# Editing an antibody Fv against a Bacteroidales head-tail connector protein

The site on this Bacteroidales head-tail connector protein is mostly helical, with phenylalanine, leucine, isoleucine and proline side chains lying among polar groups. A binder has to cover that uneven nonpolar surface without crowding it, while supplying partners for the polar atoms it shields from water.

Target sequence: MAAYTNLGQFQKHLEIDYLETGDEAYLQLLLDASESRIEKEINQPFTEFVDADGKLDPSLVAAILIFGGTLYANREAVAYADVKPVPFTLKFLIQPYIKYT

Starting Fv: VH: EVQLQESGPSLVKPSQTLSLTCSVTGDSRTNRDWSWIRKFPGNKLEYMGYITYDGDTYYHPSLKSRISITRDTSKNQHYLQLSSVTTEDTATYYCANVLGEYWGEGTLVTVSA VL: DIVLTQSPATLSVTPGDSVSLSCRASQSVDILFHWYQQKSHESPRLLIKYVTYRESGIPSRFSGSGSGTDFTLSINSVETEDFGMYFCQQLNSLPFTFGGGTKLEIK

In silico complex, binder last:
């Protein structure tokens, strides 16, 4: 569940001016997937990094939006040569939040 | 309360090696990535490179043959070495974390005969 | 290398004015884009991270906007302590690069 990011923010990030109703559900699915993936990568719950207002640390929000954008960019890939890699800096966004076991 | 402080000589002769230390205090995390940035006369900022928490380095291509960034995690310090300096290396040198949230006070290094 | 072009180079204003500073990237930097303030004899201070997020302790009169290649720092009702240099930075691609700066000065 994308509890820490909103669809308008993601839409602006993707530079999409207009969304049809089905497109909104699809973008929400990508945000949900991205939130779940980043939370798994840091190996601890996002609740450890929210402020008093329940807002997630901006570095993690940025990671969610960037990874979600990578998912969106690859939605129409027809060969691995067309696949866009995860942006290099993503590792720096999440690194300080990773709990090692 | 993370605080960074640069230290080292303020004057270096051409052809020598510039060596600076960044000391980190007030930081409870061990997995931060650290960088060096310099500001030339005329307000041009240059990202020199970084060292990751696990020891990987990146160096700006223009400096790659002359630069070394190292660390001592037991002292919470990281180091910049820049060899074969010229007057064009005169700048204020800063240490910072890679994401730019914490910066040292900066140290002016003048390269002069 | 991604070039960040800041405009104007100098902006002269009276306290109380509202201003906008521009930074344009030569290619998309996604949201990996920061604004810094640097006053005389100080180190850079992070103002706005990831385009729109004000760093803790930064007054609400500072705001950031934009996307991809065009970014704006807005200061509503400039105060005397706001005069100094402003730099943008991209962190999308190595080498990470800074803009040339905008000097905000008293008119």
């Amino acid at each position: 569940m994308a509890a820490y990011t909103n669809l308008g923010q993601f839409q602006k990030h993707l530079e999409i001016d207009y969304l049809e109703t089905g497109d909104e559900a699809y973008l929400q699915l990508l945000l949900d997937a991205s939130e779940s993936r980043i939370e798994k990568e840091i190996n601890q719950p996002f609740t450890e990094f929210v402020d008093a207002d329940g807002k997630l640390d901006p570095s993690l929000v940025a990671a969610i939006l960037i990874f979600g954008g990578t998912l969106y960019a690859n939605r129409e890939a027809v060969a691995y040569a067309d696949v866009k890699p995860v942006p290099f800096t993503l590792k720096f966004l999440i690194q300080p939040y990773i709990k090692y076991t | 309360e993370v605080q960074l402080q640069e230290s080292g000589p303020s004057l270096v002769k051409p052809s020598q090696t510039l060596s600076l230390t960044c000391s980190v205090t007030g930081d409870s995390r061990t997995n931060r990535d650290w960088s060096w940035i310099r500001k030339f006369p005329g307000n041009k900022l240059e990202y020199m490179g970084y060292i990751t928490y696990d020891g990987d380095t990146y160096y700006h291509p223009s400096l790659k043959s002359r630069i070394s960034i190292t660390r001592d995690t037991s002292k919470n310090q990281h180091y910049l070495q820049l060899s074969s300096v010229t007057t064009e290396d005169t700048a204020t040198y800063y240490c910072a974390n890679v994401l730019g949230e914490y910066w040292g006070e900066g140290t002016l290094v003048t390269v002069s005969a | 290398d991604i070039v960040l072009t800041q405009s104007p180079a100098t902006l002269s204003v009276t306290p109380g004015d509202s201003v906008s500073l521009s930074c344009r990237a030569s290619q998309s930097v996604d949201i990996l884009f920061h604004w810094y303030q640097q006053k005389s004899h100080e180190s850079p201070r992070l103002l706005i991270k990831y385009v729109t997020y004000r760093e803790s302790g930064i007054p609400s009169r500072f705001s950031g906007s934009g996307s991809g290649t065009d970014f704006t720092l807005s200061i509503n009702s400039v105060e005397t302590e706001d005069f100094g240099m402003y730099f943008c930075q991209q962190l999308n691609s190595l080498p990470f690069t800074f803009g040339g700066g905008t000097k905000l000065e008293i008119k």

Every effect below comes from comparing predicted interfaces, so structures and outcomes alike are computed rather than measured. Numbering is sequential along each chain. Each candidate is made from the parent, the best design so far.

## Heavy-chain R29A with light-chain I31L, Y50D and Y53F

The short version for these edits: far worse predicted binding. In the parent, heavy-chain R29 hydrogen-bonds to the backbone of target P96, and light-chain I31 rests on target H13, A62, L65 and I66. Light-chain Y50 covers target P58, S59, A62 and L93, while light-chain Y53 hydrogen-bonds to target Q9.

The candidate cannot be placed reliably on the target. Putting aspartate against a largely nonpolar patch is plausibly costly, but no single edit can be blamed.

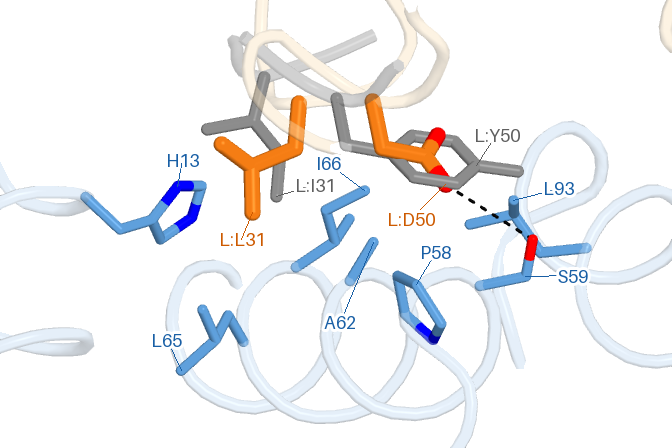
Light-chain Y50D and I31L near target H13, P58, A62 and I66, with old side chains gray, new ones orange and target residues blue. Here and below, any dashes link polar atoms that lie close in one sampled model; only those that persist from model to model count as bonds in the text.

## Heavy-chain E101D

Versus the parent, E101D is predicted to bind about equally well. This CDR-H3 glutamate only grazes target S59, and the shorter aspartate keeps the charge but makes no lasting contact. There seems to be little to lose here, and the parent stays.

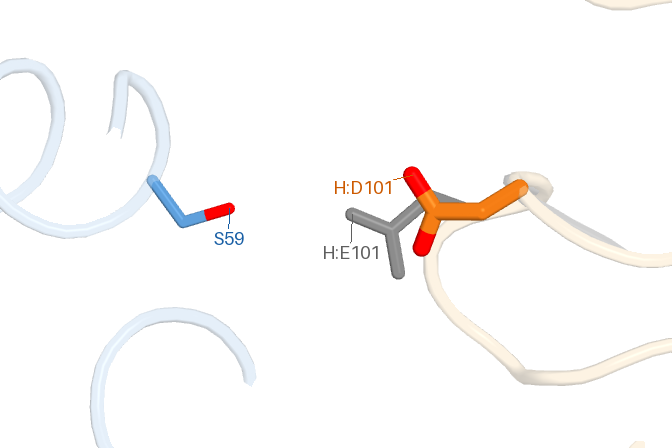
Heavy-chain E101D near target S59.

## Light-chain L94N

At a glance, L94N seems binding-neutral in the prediction. The CDR-L3 leucine sits against target F88, which asparagine hardly reaches. Light-chain I31 loses target L65, and the backbone of light-chain L91 loses its hydrogen bond to target T89. New packing between light-chain F96 and target F92 may compensate. The edit is not kept.

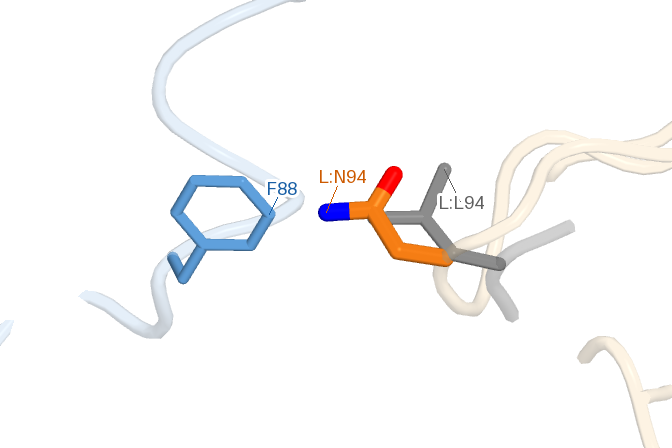
Light-chain L94N near target F88.

## Light-chain L32F

Set against the parent, the L32F candidate is expected to bind much more weakly. The CDR-L1 leucine fits among target I66, T89 and L93, and with phenylalanine no dependable binding arrangement emerges. Both side chains are nonpolar, so the ring's size or rigidity is the probable trouble.

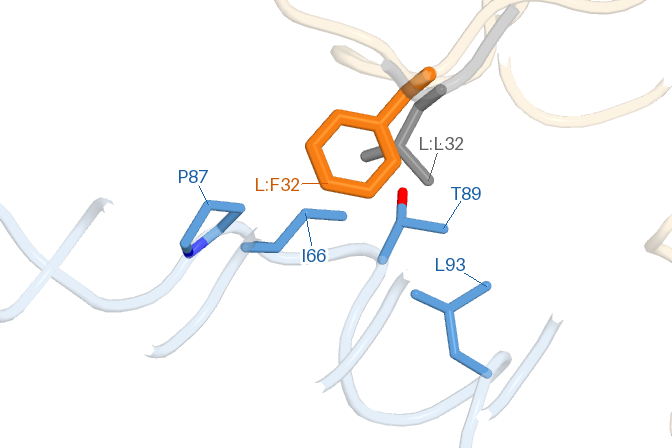
Light-chain L32F laid onto the parent's pose, with target I66, P87, T89 and L93.

## Heavy-chain N31Q and D33Y with light-chain D30Q and Y50W

In short, this combination is predicted to bind far worse. In the parent, heavy-chain N31 hydrogen-bonds to the backbone of target Q95, heavy-chain D33 meets target F92, and light-chain D30 skims target H13 and I66. Light-chain Y50 hydrogen-bonds to target S59. Every replacement is larger, so crowding is possible, but the modelled complex is too uncertain to show where.

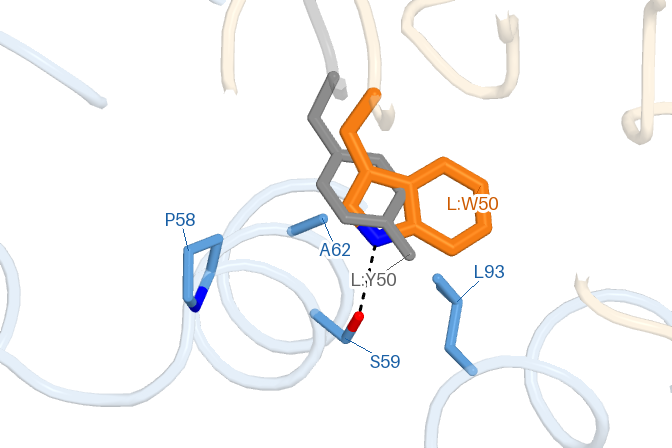
Light-chain Y50W with target P58, S59, A62 and L93.

## Light-chain L32I

Compared with the parent, L32I has about the same predicted binding. Isoleucine keeps the contacts with target I66 and T89 and gives up target L93. Taken with L32F, this suggests room for a leucine-sized aliphatic group, with some freedom in its branching. Leucine stays.

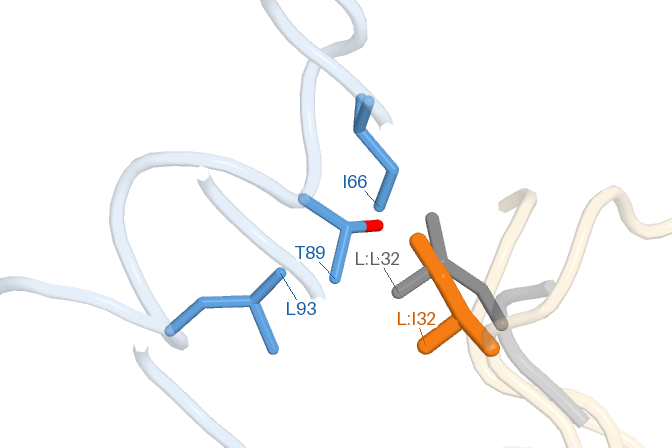
Light-chain L32I with target I66, T89 and L93.

## Heavy-chain L99F

A quick read of L99F: it seems to hurt modelled binding. Either residue at this CDR-H3 position lies against target F92 and L93. The losses fall on the light chain, where I31 leaves target L65, and both L32 and the L91 backbone let go of target T89. The ring may nudge the light chain away, though some of these losses also accompany the neutral light-chain L94N.

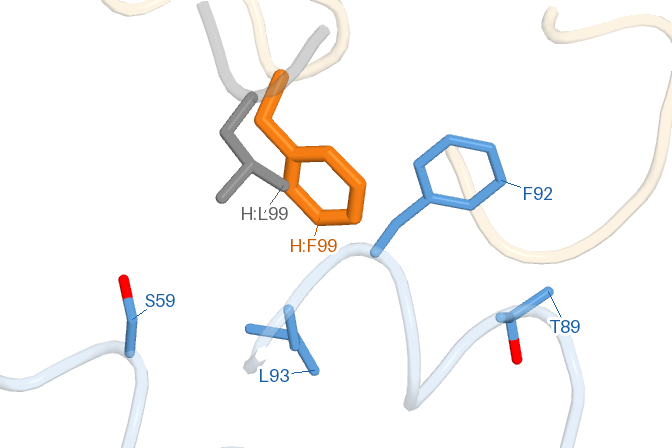
Heavy-chain L99F with target S59, T89, F92 and L93.

## Heavy-chain N31S, D33N and Y53H with light-chain D30N

So, this candidate versus the parent: it is predicted to bind far more weakly. The original heavy-chain residues engage target F92, Q95, P96 and Y100, while light-chain D30 lies at the fringe near target H13. The replacements can all form hydrogen bonds, yet the candidate has no trustworthy pose, so contacts cannot explain the drop.

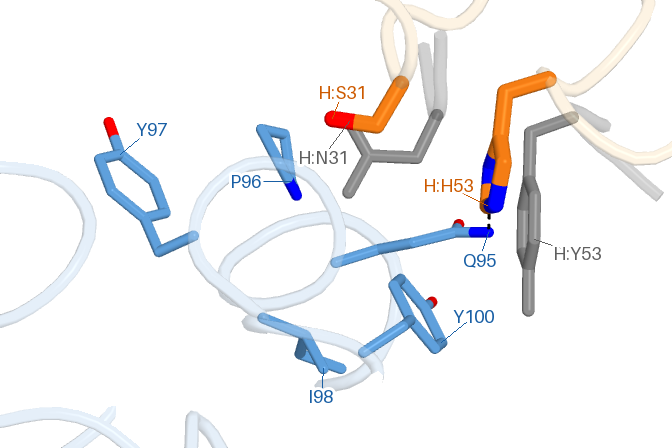
Heavy-chain N31S and Y53H with target Q95, P96 and Y100.

## Heavy-chain Y53V

The short version for Y53V: no real change in expected binding. Valine in CDR-H2 still leans on target Q95 but cannot make the tyrosine's hydrogen bond to target Y100. Light-chain contacts with target L65 and T89 also slip. In possible compensation, heavy-chain N31 gains a hydrogen bond to the backbone of target I98, and light-chain F96 reaches target F92. The parent is unchanged.

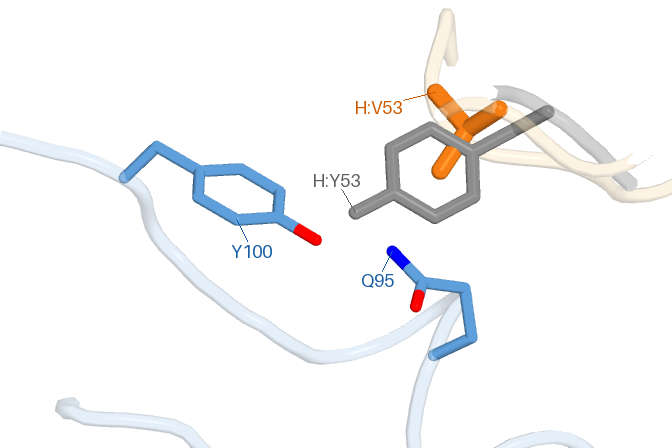
Heavy-chain Y53V with target Q95 and Y100.

## Light-chain Y53K

Versus the parent, Y53K is computed to bind far worse. This CDR-L2 tyrosine lies against target P58 and hydrogen-bonds to target Q9, and the lysine candidate finds no convincing placement. Lysine can donate hydrogen bonds too, but a flexible, charged chain is probably a poor substitute for an aromatic face against proline.

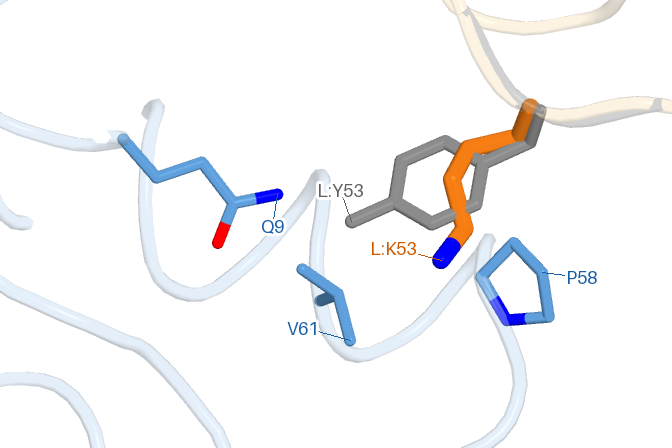
Light-chain Y53K laid onto the parent's pose, with target Q9, P58 and V61.

## Heavy-chain N31Q and L99F with light-chain I31T and L32P

Quick pass on this set: it seems to hurt predicted binding badly. In the parent, the heavy-chain pair touches target F92, L93, Q95 and P96, and the light-chain pair covers the nonpolar patch around target I66. The new contacts are unresolved. Threonine adds polarity, proline may distort CDR-L1, and L99F is already unfavorable alone, but their shares cannot be separated.

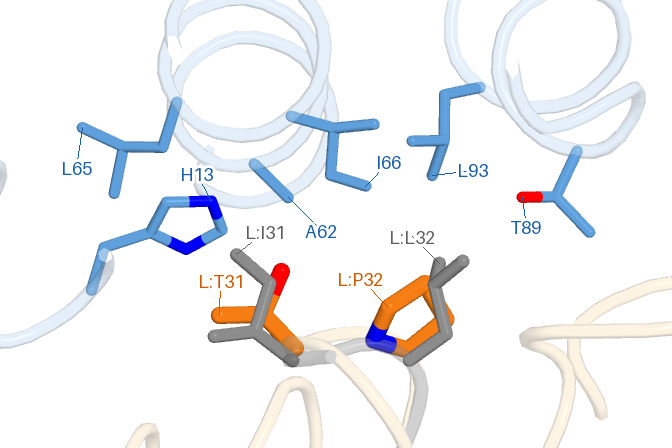
Light-chain I31T and L32P with target H13, A62, I66, T89 and L93.

## Heavy-chain V98F

Set against the parent, the V98F candidate is predicted to bind tighter. Valine in CDR-H3 reaches only target F92, whereas phenylalanine spans target F92, Q95 and P96.

The surrounding interface shifts as well. Heavy-chain R29 gains a salt bridge to target E48, and heavy-chain T30 settles against target F49 and Y97. Heavy-chain N31 loses its hydrogen bond to target Q95, while heavy-chain D33 and Y53 come off target F92 and Q95, respectively. The broader coverage apparently outweighs these losses, and this candidate becomes the parent.

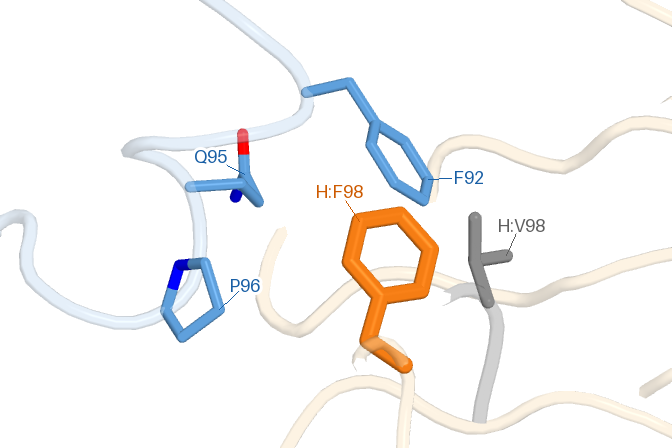
Heavy-chain V98F with target F92, Q95 and P96.

## Heavy-chain L99H

In short, L99H is predicted to bind better. In the new parent, the leucine rests on target P96. Histidine keeps that contact, adds packing against target L93 and hydrogen-bonds to that residue's backbone. A compact ring with a polar nitrogen seems to suit a spot where backbone is accessible among nonpolar side chains. L99H is carried forward with V98F.

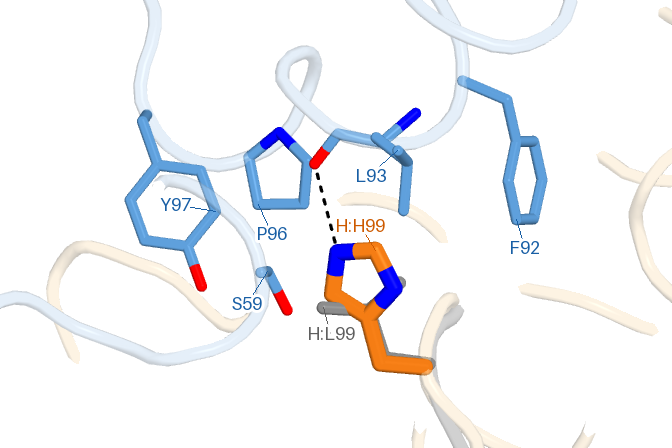
Heavy-chain L99H with target F92, L93 and P96.

## Heavy-chain Y50F

Compared with the parent, Y50F is expected to bind worse. The CDR-H2 tyrosine touches target F88 and F92, and phenylalanine keeps only the latter. Heavy-chain Y58 picks up both target rings, but heavy-chain D33 and F98 lose target Q95, and heavy-chain D54 loses target Y100. The hydroxyl shows no hydrogen bond to the target, so it may help by positioning its neighbors. Tyrosine stays.

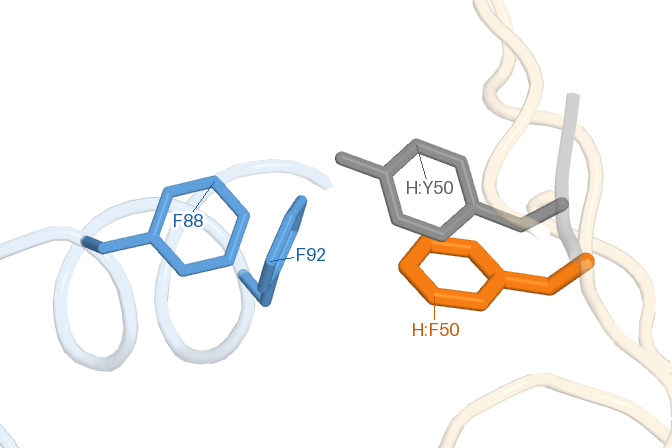
Heavy-chain Y50F with target F88 and F92.

## Heavy-chain N31T

At a glance, N31T seems neutral for modelled binding. In this parent the CDR-H1 asparagine has no persistent contact with the target, and threonine makes none either, which probably explains the tolerance. The parent stays as it is.

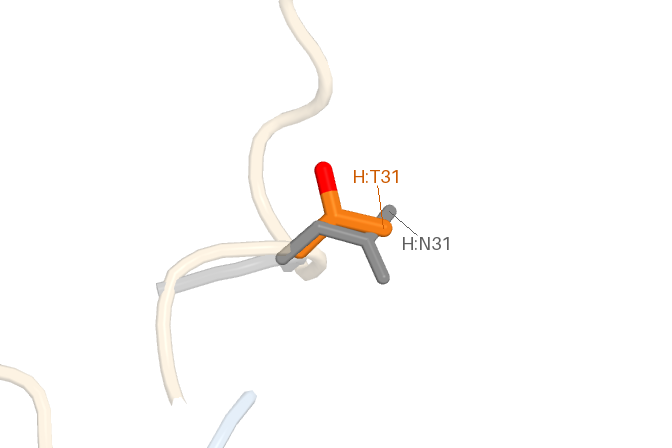
Heavy-chain N31T, with no target residue near enough to draw.

## Heavy-chain H99T

So, H99T versus the parent: the candidate is predicted to bind more weakly. Threonine merely brushes target S59, giving up histidine's packing on target L93 and P96 and its backbone hydrogen bond. Heavy-chain N31 engages target Q95 and P96 again, but heavy-chain T30 and D54 lose target F49 and Y100, respectively. Threonine is presumably too short to do histidine's job, and the edit is dropped.

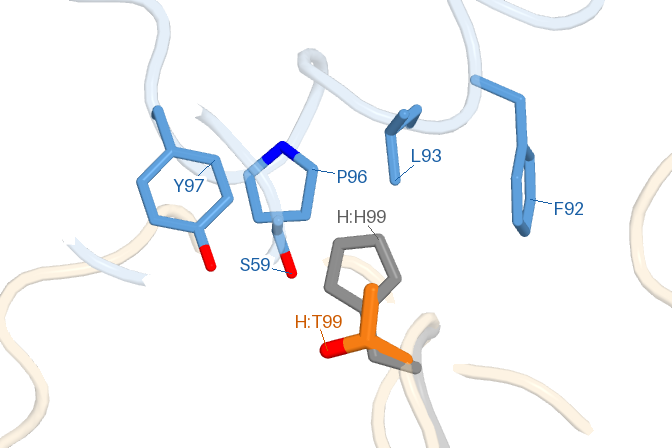
Heavy-chain H99T with target S59, L93 and P96.

## Heavy-chain N31T and F98M with light-chain S93T and L94I

The short version for this group: better predicted binding. Heavy-chain M98 covers target F92, Q95 and P96 as phenylalanine does, and light-chain I94 keeps leucine's contact with target F88. Heavy-chain T31 stays out of contact, and light-chain T93 loses serine's faint touch on target T89.

Nearby, heavy-chain H99 moves its hydrogen bond from the backbone of target L93 to that of target F92, and now packs against that residue too. The backbone of light-chain N92 gains a hydrogen bond to target T89, while light-chain K49 leaves target P58. Flexible methionine may let the loops settle differently, but the gain cannot be assigned to any one edit. All four are kept.

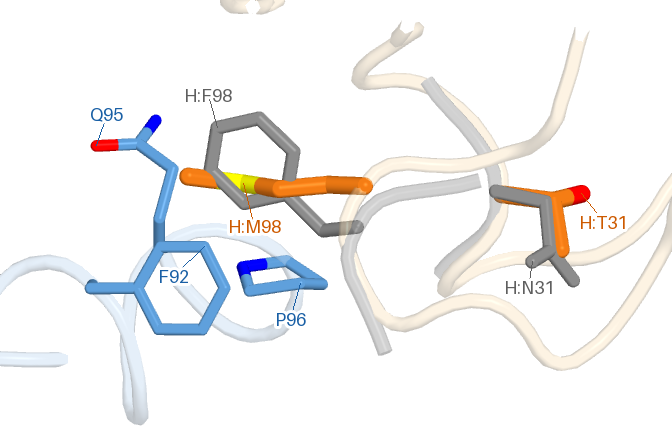
Heavy-chain F98M and N31T with target F92, Q95 and P96.

## Heavy-chain N31T, V98M and L99H with light-chain S93T and L94I

These accumulated edits give the best design overall. It has a confidently modelled interface and is predicted to bind far better than the starting Fv.

Final Fv: VH: EVQLQESGPSLVKPSQTLSLTCSVTGDSRTTRDWSWIRKFPGNKLEYMGYITYDGDTYYHPSLKSRISITRDTSKNQHYLQLSSVTTEDTATYYCANMHGEYWGEGTLVTVSA VL: DIVLTQSPATLSVTPGDSVSLSCRASQSVDILFHWYQQKSHESPRLLIKYVTYRESGIPSRFSGSGSGTDFTLSINSVETEDFGMYFCQQLNTIPFTFGGGTKLEIK

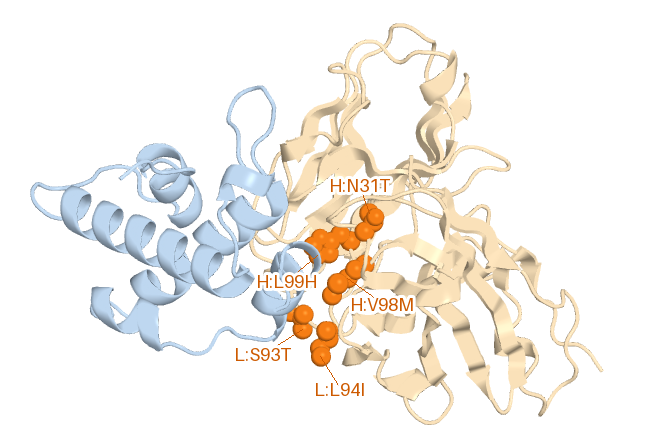
The whole final complex, with the target pale blue, the binder pale orange and side chains that differ from the start as orange spheres.

## What the predictions favor at this site

At the center, the predictions favor a CDR-H3 that covers target F92, L93, Q95 and P96. Heavy-chain position 98 does best with a nonpolar side chain longer than valine, such as phenylalanine or methionine. Heavy-chain position 99 favors histidine, which both packs and bonds to the target backbone. Beside them, heavy-chain Y50 does better with its hydroxyl, while heavy-chain R29 and T30 extend the interface to target E48, F49 and Y97.

On the light chain, the predictions favor leucine or isoleucine at position 32 against target I66, and tyrosine at position 53 against target P58 and Q9. Light-chain I31 and Y50 cover the helix around target A62 and look worth keeping, although they are only edited in combinations. Heavy-chain positions 31, 53 and 101 and light-chain position 94 tolerate the single edits tried.

The changes to avoid are a bulky ring at light-chain 32, lysine at light-chain 53 and, in the parents tested, phenylalanine or threonine at heavy-chain 99. Changing several contact residues at once is also risky: the only favored combination keeps its nonpolar contacts nonpolar and makes its other edits at the margins.